Designing a minibinder against a peptidase A2 domain

The surface that the binder covers is a patch of beta strands and neighbouring loops on a peptidase A2 domain-containing protein from Candidatus Andersenbacteria. Aromatic and aliphatic side chains lie along the strands, together with a few polar ones, and the loops include several glycines. The binder is a helical protein of 64 residues that meets this patch with its first and third helices.

The target sequence, possibly one domain of a longer protein: MVKGELEDNRPYITIPIRWGGRVQDIPALIDTGFDGDVRVSHEEAKYLNLITEHVQVLEFADGSAKDVPGSIGYSEFNGVVNLVNITILDGGATIGMGFLKKFNAILTINLKQKSVTIS

The starting binder: GKTTAEFIQDLAGELVPEVLDFSDEEIEDYVAEVLKNYSFPDDNLKEGVYYGVVALVKQRKRQQ

The two are predicted to dock like this:
Amino acid sequence: MVKGELEDNRPYITIPIRWGGRVQDIPALIDTGFDGDVRVSHEEAKYLNLITEHVQVLEFADGSAKDVPGSIGYSEFNGVVNLVNITILDGGATIGMGFLKKFNAILTINLKQKSVTIS
Amino acid sequence: GKTTAEFIQDLAGELVPEVLDFSDEEIEDYVAEVLKNYSFPDDNLKEGVYYGVVALVKQRKRQQ
Repeated sequence: MVKGELEDNRPYITIPIRWGGRVQDIPALIDTGFDGDVRVSHEEAKYLNLITEHVQVLEFADGSAKDVPGSIGYSEFNGVVNLVNITILDGGATIGMGFLKKFNAILTINLKQKSVTIS
Repeated sequence: GKTTAEFIQDLAGELVPEVLDFSDEEIEDYVAEVLKNYSFPDDNLKEGVYYGVVALVKQRKRQQ
């Protein structure tokens, strides 16, 4: 079980993102509206020395679309390691439904107790 | 062509049955030896593949 935080009623957890011999613990927004696994900034991608293998098309809420770099890394959650697809886009690190699915996670957000847990 | 993710996952799957009685250190050394049979365009990709394969092999072995 991993404990997160609520900040302005938004759920955050810190996850490790790795590539090669590099790791960064990244505080990430949990966004169930994001279908992918992980989104990191260009600064985080540079630190981890992420490769760019493909371009992803990302559609935003206003209906616009943008080509963004796609990469790969691995993360560890509840003692389980998986490969994660990484979208490189500035604006705060995020994990999505793909991440939760890969780790077979249960997300619990309790606004009365101000708690976020992933198990 | 395979993506890097597919390559890592496929190679890890091929190696798990070969290392069932290996220690973690022996797995690390074995993966390094196996990767000598492949050409990588740069050291960053090779290092990422190495650590990814090692991590998945160790995990999948434990899940038996």

Every structure and binding outcome here comes from computation, and none has been measured. Each design makes one mutation in the template, meaning the best design so far, and is compared with it.

Next to the template, which is the starting binder, the Gln59Arg design is predicted to bind worse. Binder Gln59, in the third helix, lies against target Val80 and Val81 and hydrogen bonds to the backbone of Val81. Arginine keeps the contact with both valines but loses the hydrogen bond. It also brings a charge to a nonpolar spot, which may add to the cost. Glutamine stays.

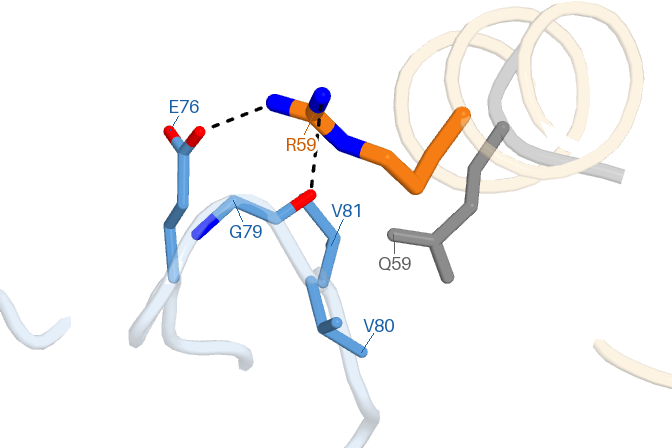
Gln59Arg near target Glu76, Gly79, Val80 and Val81, with the old side chain gray, the new one orange and target residues blue. These views use one predicted model apiece and draw its polar contacts as dashes; some don't hold up in repeat predictions, and the text doesn't count them.

The prediction is that Gly52Ser strengthens binding. Binder Gly52, in the third helix, only grazes target Tyr74, whereas serine rests against it. Along the same helix, Ala55 gains contact with target Tyr74 and Leu56 with target Val81, although binder Thr4 leaves target Ile51. A side chain here probably fills a gap and helps seat the helix, and replacing glycine may also steady the helix itself. This design becomes the template.

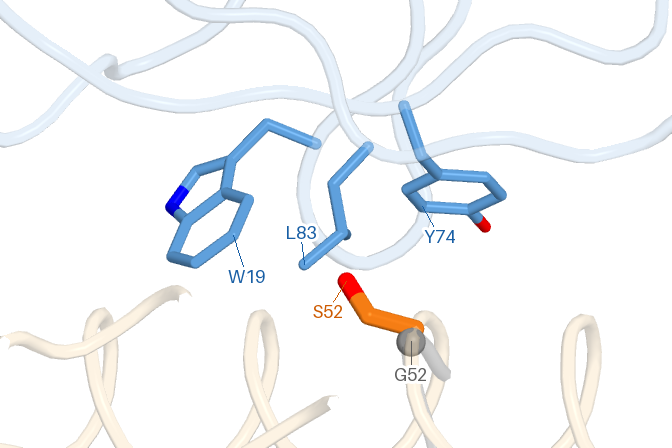
Gly52Ser with target Trp19, Tyr74 and Leu83.

Predicted consequence of Ile8Asn: greatly weakened binding. Binder Ile8, in the first helix, nestles against target Trp19 and Leu83. With asparagine, the modelling cannot place the binder reliably, so there are no new contacts to read. A likely explanation is that an amide gives up its hydrogen bonds to water and finds little compensation between these hydrophobic side chains. The template keeps Ile8.

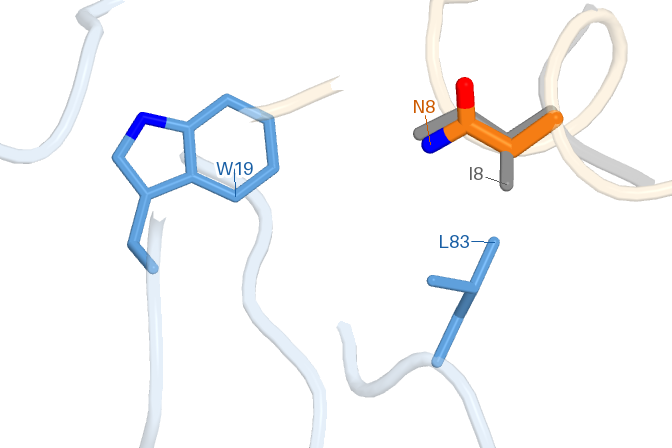
Ile8Asn laid onto the template's pose, with target Trp19 and Leu83.

Compared with the template, the Thr3Tyr design is expected to bind about equally well. Binder Thr3 sits in the loop before the first helix and just brushes target Glu53, while tyrosine finds no lasting partner. Binder Thr4 loses its backbone hydrogen bond to that glutamate and binder Gly1 gains one, so the changes may cancel. The mutation is not carried forward.

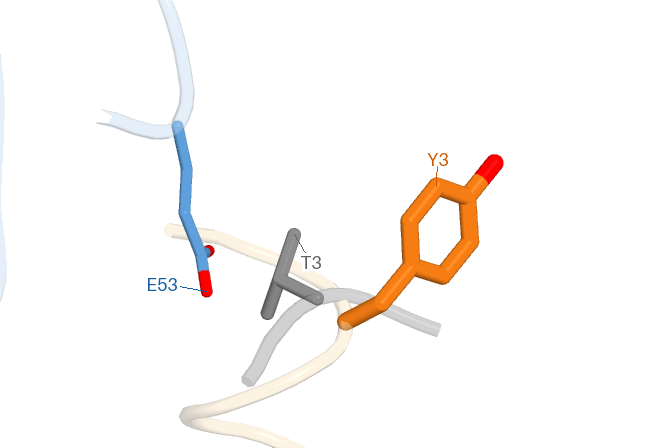
Thr3Tyr beside target Glu53.

The modelling suggests that Arg62Lys leaves binding essentially unchanged. Binder position 62 is near the end of the third helix, and neither side chain makes a persistent contact with the target. Exchanging one long, positive residue for another away from the interface gives little reason for a difference. Arg62 remains.

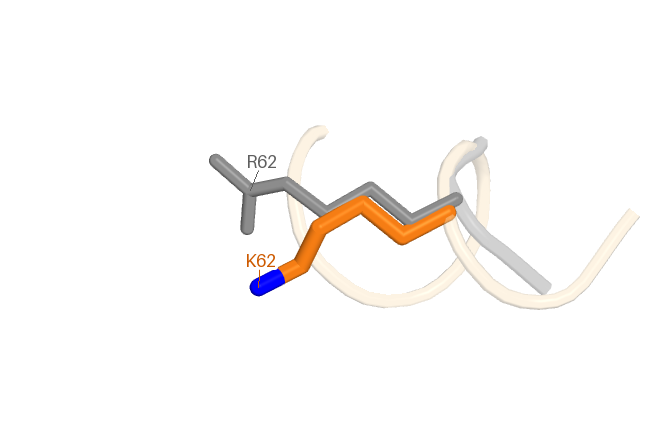
Arg62Lys, with no target residue close enough to be drawn.

Computed consequence of Glu47Asp: binding roughly preserved. Binder Glu47, in the third helix, leans on the target's loop at Gly20. Aspartate has the same charge but is a carbon shorter, and it hardly reaches that glycine. Close contact here seems to contribute little, and the template is unchanged.

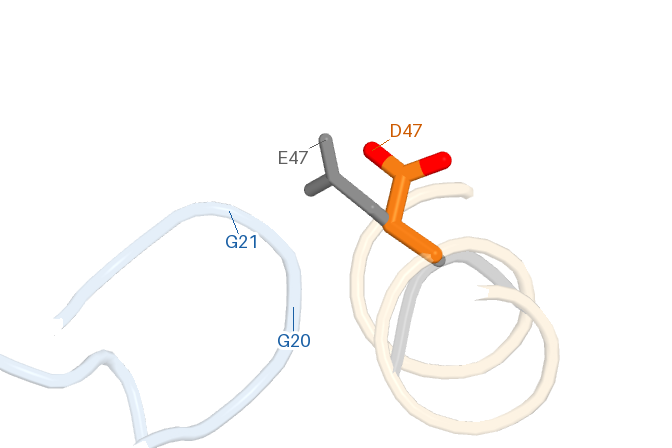
Glu47Asp facing target Gly20 and Gly21.

Next to the template, the Thr3Ser design has about the same predicted affinity. Serine keeps the hydroxyl of binder Thr3, drops its methyl group, and makes the same glancing contact with target Glu53. Since both a smaller and a much larger residue are tolerated, this position appears to be peripheral. Threonine stays.

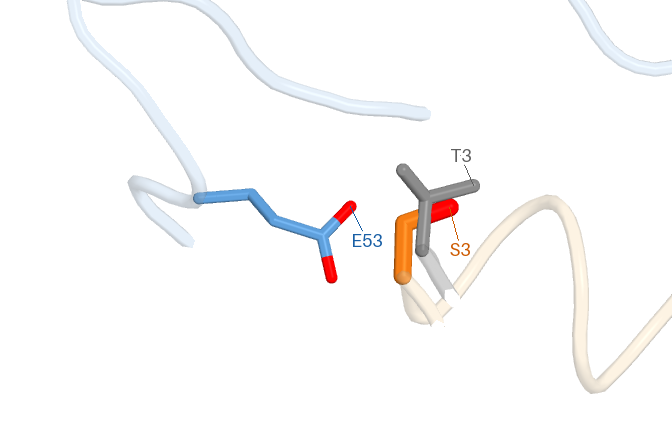
Thr3Ser beside target Glu53.

The expectation is that Ile8Thr leaves binding about where it was. Threonine at binder position 8 still touches target Leu83 but no longer reaches target Trp19, while binder Thr4 gains contact with target Ile72. Unlike asparagine, threonine shares isoleucine's branching at the beta carbon and has a methyl group, which may preserve enough of the nonpolar fit. Some polarity is therefore tolerable here, though the template retains Ile8.

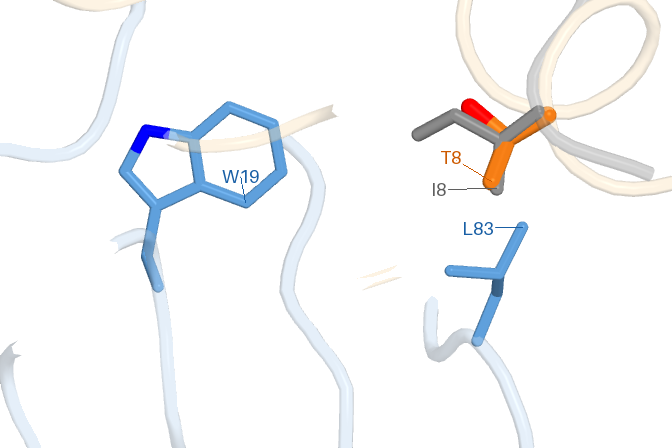
Ile8Thr with target Trp19 and Leu83.

Modelled consequence of Leu56Phe: weakened binding. Binder Leu56, in the third helix, fits against target Val81 and Leu83. Phenylalanine touches both and extends to target Asn82, but binder Thr4 loses its backbone hydrogen bond to target Glu53. That bond also disappears in Thr3Tyr without evident cost, so the rigid ring may simply fit less comfortably than leucine. Touching more of the target need not help, and Leu56 is kept.

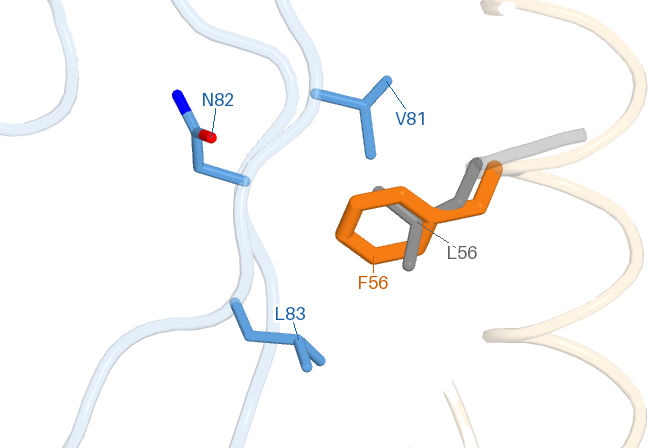
Leu56Phe with target Val81, Asn82 and Leu83.

Against the template, the Ile8Lys design is predicted to bind far worse. Where the binder's isoleucine meets target Trp19 and Leu83, lysine leaves the model without a dependable arrangement of the complex. Burying a charge there is presumably expensive. Taken with asparagine and threonine, this suggests that the site wants a compact, branched side chain with some nonpolar surface. Ile8 stays.

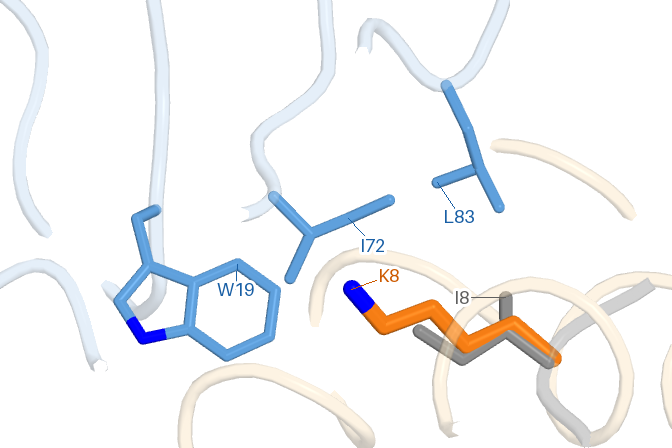
Ile8Lys laid onto the template's pose, with target Trp19, Ile72 and Leu83.

The calculation indicates that Asn44Gln weakens binding. Binder Asn44, early in the third helix, hydrogen bonds to target Trp19 and to both the side chain and backbone of target Asn49. Glutamine keeps the bonds to Asn49 and reaches target Ile51 and the backbone of target Leu50, but loses Trp19. The extra carbon probably carries the amide past its best position and adds flexibility. The template keeps asparagine.

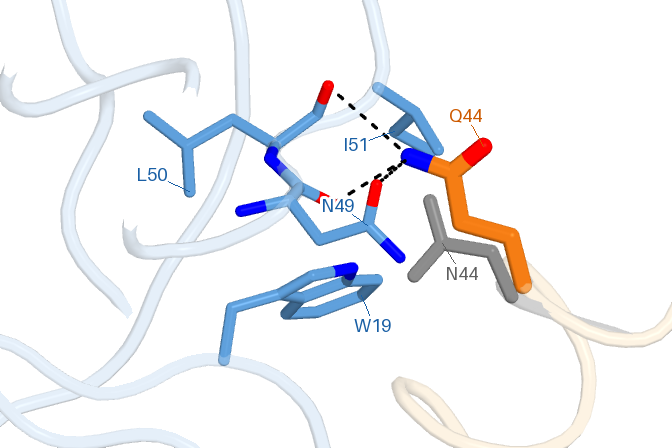
Asn44Gln among target Trp19, Asn49, Leu50 and Ile51.

Predicted consequence of Ala55Leu: much weaker binding. Binder Ala55 holds its methyl group against target Tyr74. Leucine touches Tyr74 and also target Val81, but binder Ser52 then loses Tyr74 and binder Leu56 loses Val81. The larger side chain seems to act as a wedge, lifting its neighbours off the surface. Hydrophobic character helps only where there is room for it, and Ala55 is retained.

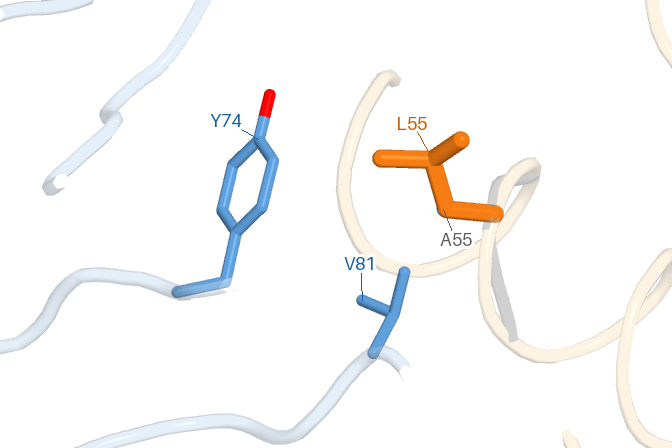
Ala55Leu with target Tyr74 and Val81, the old binder laid onto the new pose.

Next to the template, the Gln59Tyr design is predicted to bind better. In this template, binder Gln59 only rests against target Val81, without the backbone hydrogen bond seen at the start. Tyrosine covers both Val80 and Val81 of the target. Arginine reached both as well, so the gain probably comes from the kind of surface offered, a broad, uncharged ring against nonpolar side chains. This design becomes the template, carrying Ser52 and Tyr59.

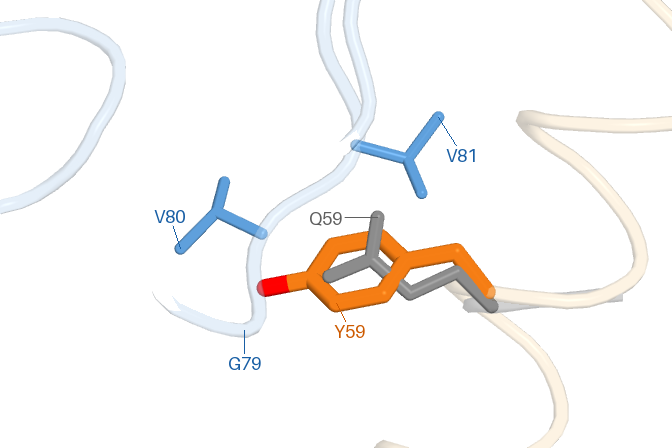
Gln59Tyr with target Gly79, Val80 and Val81.

The prediction is that Tyr59Met weakens binding. Methionine at binder position 59 keeps target Val81 but trades target Val80 for Gly79 in the adjoining loop. Being nonpolar is apparently not enough, as a thin, flexible chain probably covers the valines less well than a flat ring. Tyr59 stays.

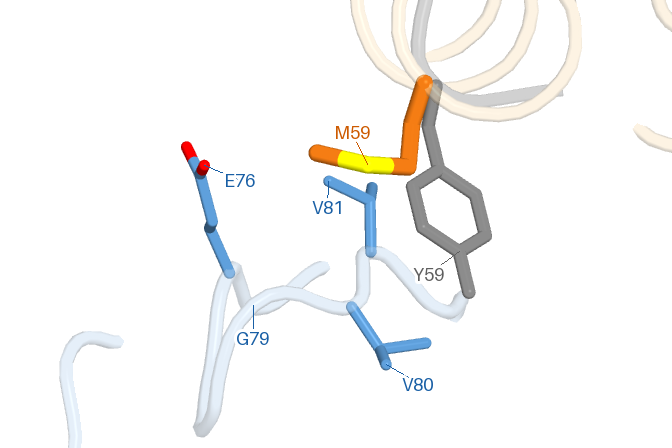
Tyr59Met with target Glu76, Gly79, Val80 and Val81.

Computed consequence of Tyr51Ser: little change in binding. Binder Tyr51, in the third helix, spreads over target Gly20, Gly21 and Tyr74. Serine gives up Gly21 but still touches the other two, and it hydrogen bonds to Tyr74 and the backbone of Gly20. These polar interactions plausibly make up for the lost ring. With no clear gain, the template keeps tyrosine.

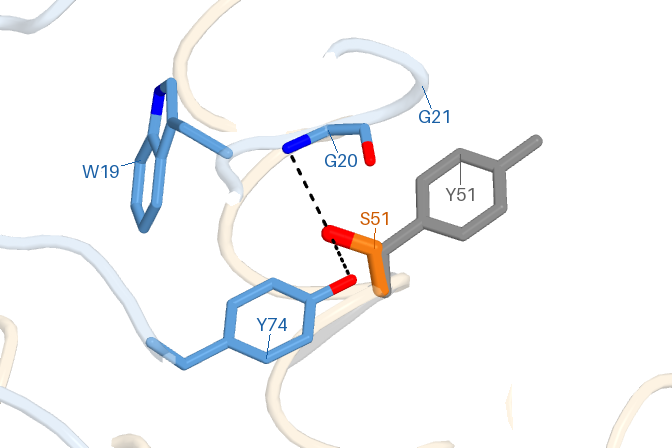
Tyr51Ser with target Trp19, Gly20, Gly21 and Tyr74.

Compared with the template, the Gly48Trp design is expected to bind far worse. Binder Gly48, in the third helix, makes only faint contact with target Trp19 and Gly20, and with tryptophan no trustworthy complex emerges. The helix probably passes too close to the target for so large a ring. A residue with little contact can still matter because it takes up so little space. Glycine remains.

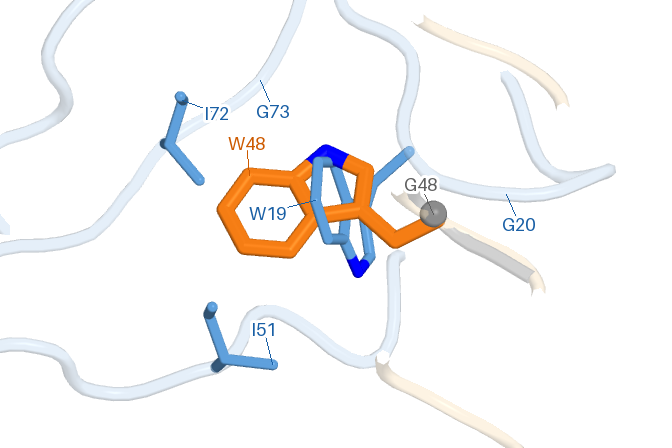
Gly48Trp laid onto the template's pose, with target Trp19, Gly20, Ile51, Ile72 and Gly73.

The modelling suggests that Ser52Ile leaves binding about the same. Binder Ser52 meets target Tyr74, and isoleucine extends to target Trp19, Gly73 and Leu83 as well. Binder Thr4, Ala5 and Leu45 gain contact with target Ile72, Leu83 and Trp19, respectively. However, binder Ile8 loses Trp19, and binder Gln9 and Leu56 lose Leu83. Isoleucine seems to redistribute the packing without improving it, so Ser52 is kept.

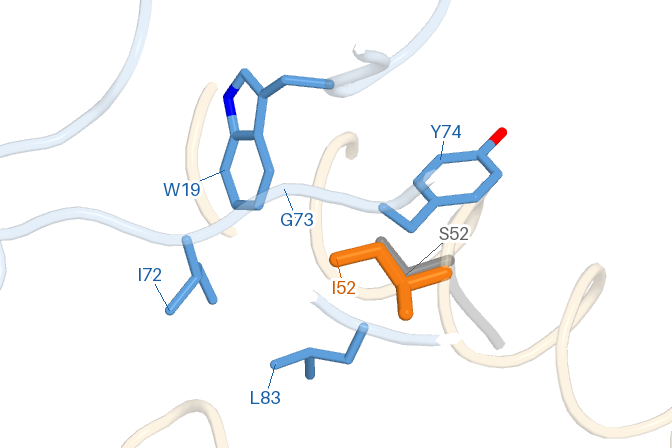
Ser52Ile among target Trp19, Ile72, Gly73, Tyr74 and Leu83.

Predicted consequence of Thr4Ile: binding largely preserved. Binder Thr4, at the start of the first helix, hydrogen bonds to target Glu53 through both its backbone and its hydroxyl. Isoleucine keeps the backbone bond and simply lies against the glutamate. The hydroxyl thus appears dispensable, perhaps because water competes for such an exposed bond. The template retains Thr4.

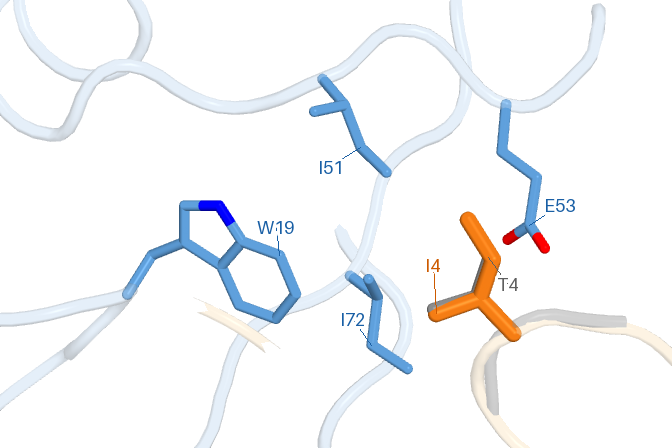
Thr4Ile with target Trp19, Ile51, Glu53 and Ile72.

The best design overall carries Gly52Ser and Gln59Tyr. It is predicted to bind far better than the starting binder, and its interface is modelled with confidence.

The final binder: GKTTAEFIQDLAGELVPEVLDFSDEEIEDYVAEVLKNYSFPDDNLKEGVYYSVVALVKYRKRQQ

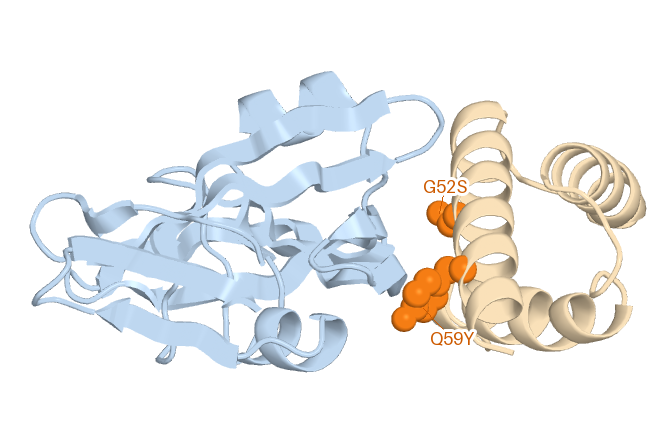
The final complex, with the target pale blue, the binder pale orange, and the side chains changed by Gly52Ser and Gln59Tyr as orange spheres.

For this target, the predictions favor a closely fitted third helix, supported by the first. Binder position 59 does best with an aromatic ring, tyrosine, over target Val80 and Val81. Position 52 benefits from a side chain against target Tyr74, with serine doing as well as isoleucine. Beside it, the predictions favor a small alanine at 55 against Tyr74, leucine at 56 against target Val81 and Leu83, and glycine at 48. Position 8 suits a compact, branched residue, isoleucine or threonine, facing target Leu83, and position 44 prefers the short amide of asparagine at target Asn49.

Binder positions 3, 4, 47, 51 and 62 accept the substitutions tried with little predicted change. What the predictions advise against is bulk at 48 or 55, phenylalanine at 56, asparagine or lysine at 8, a longer amide at 44, and the long, flexible chains of arginine or methionine at 59.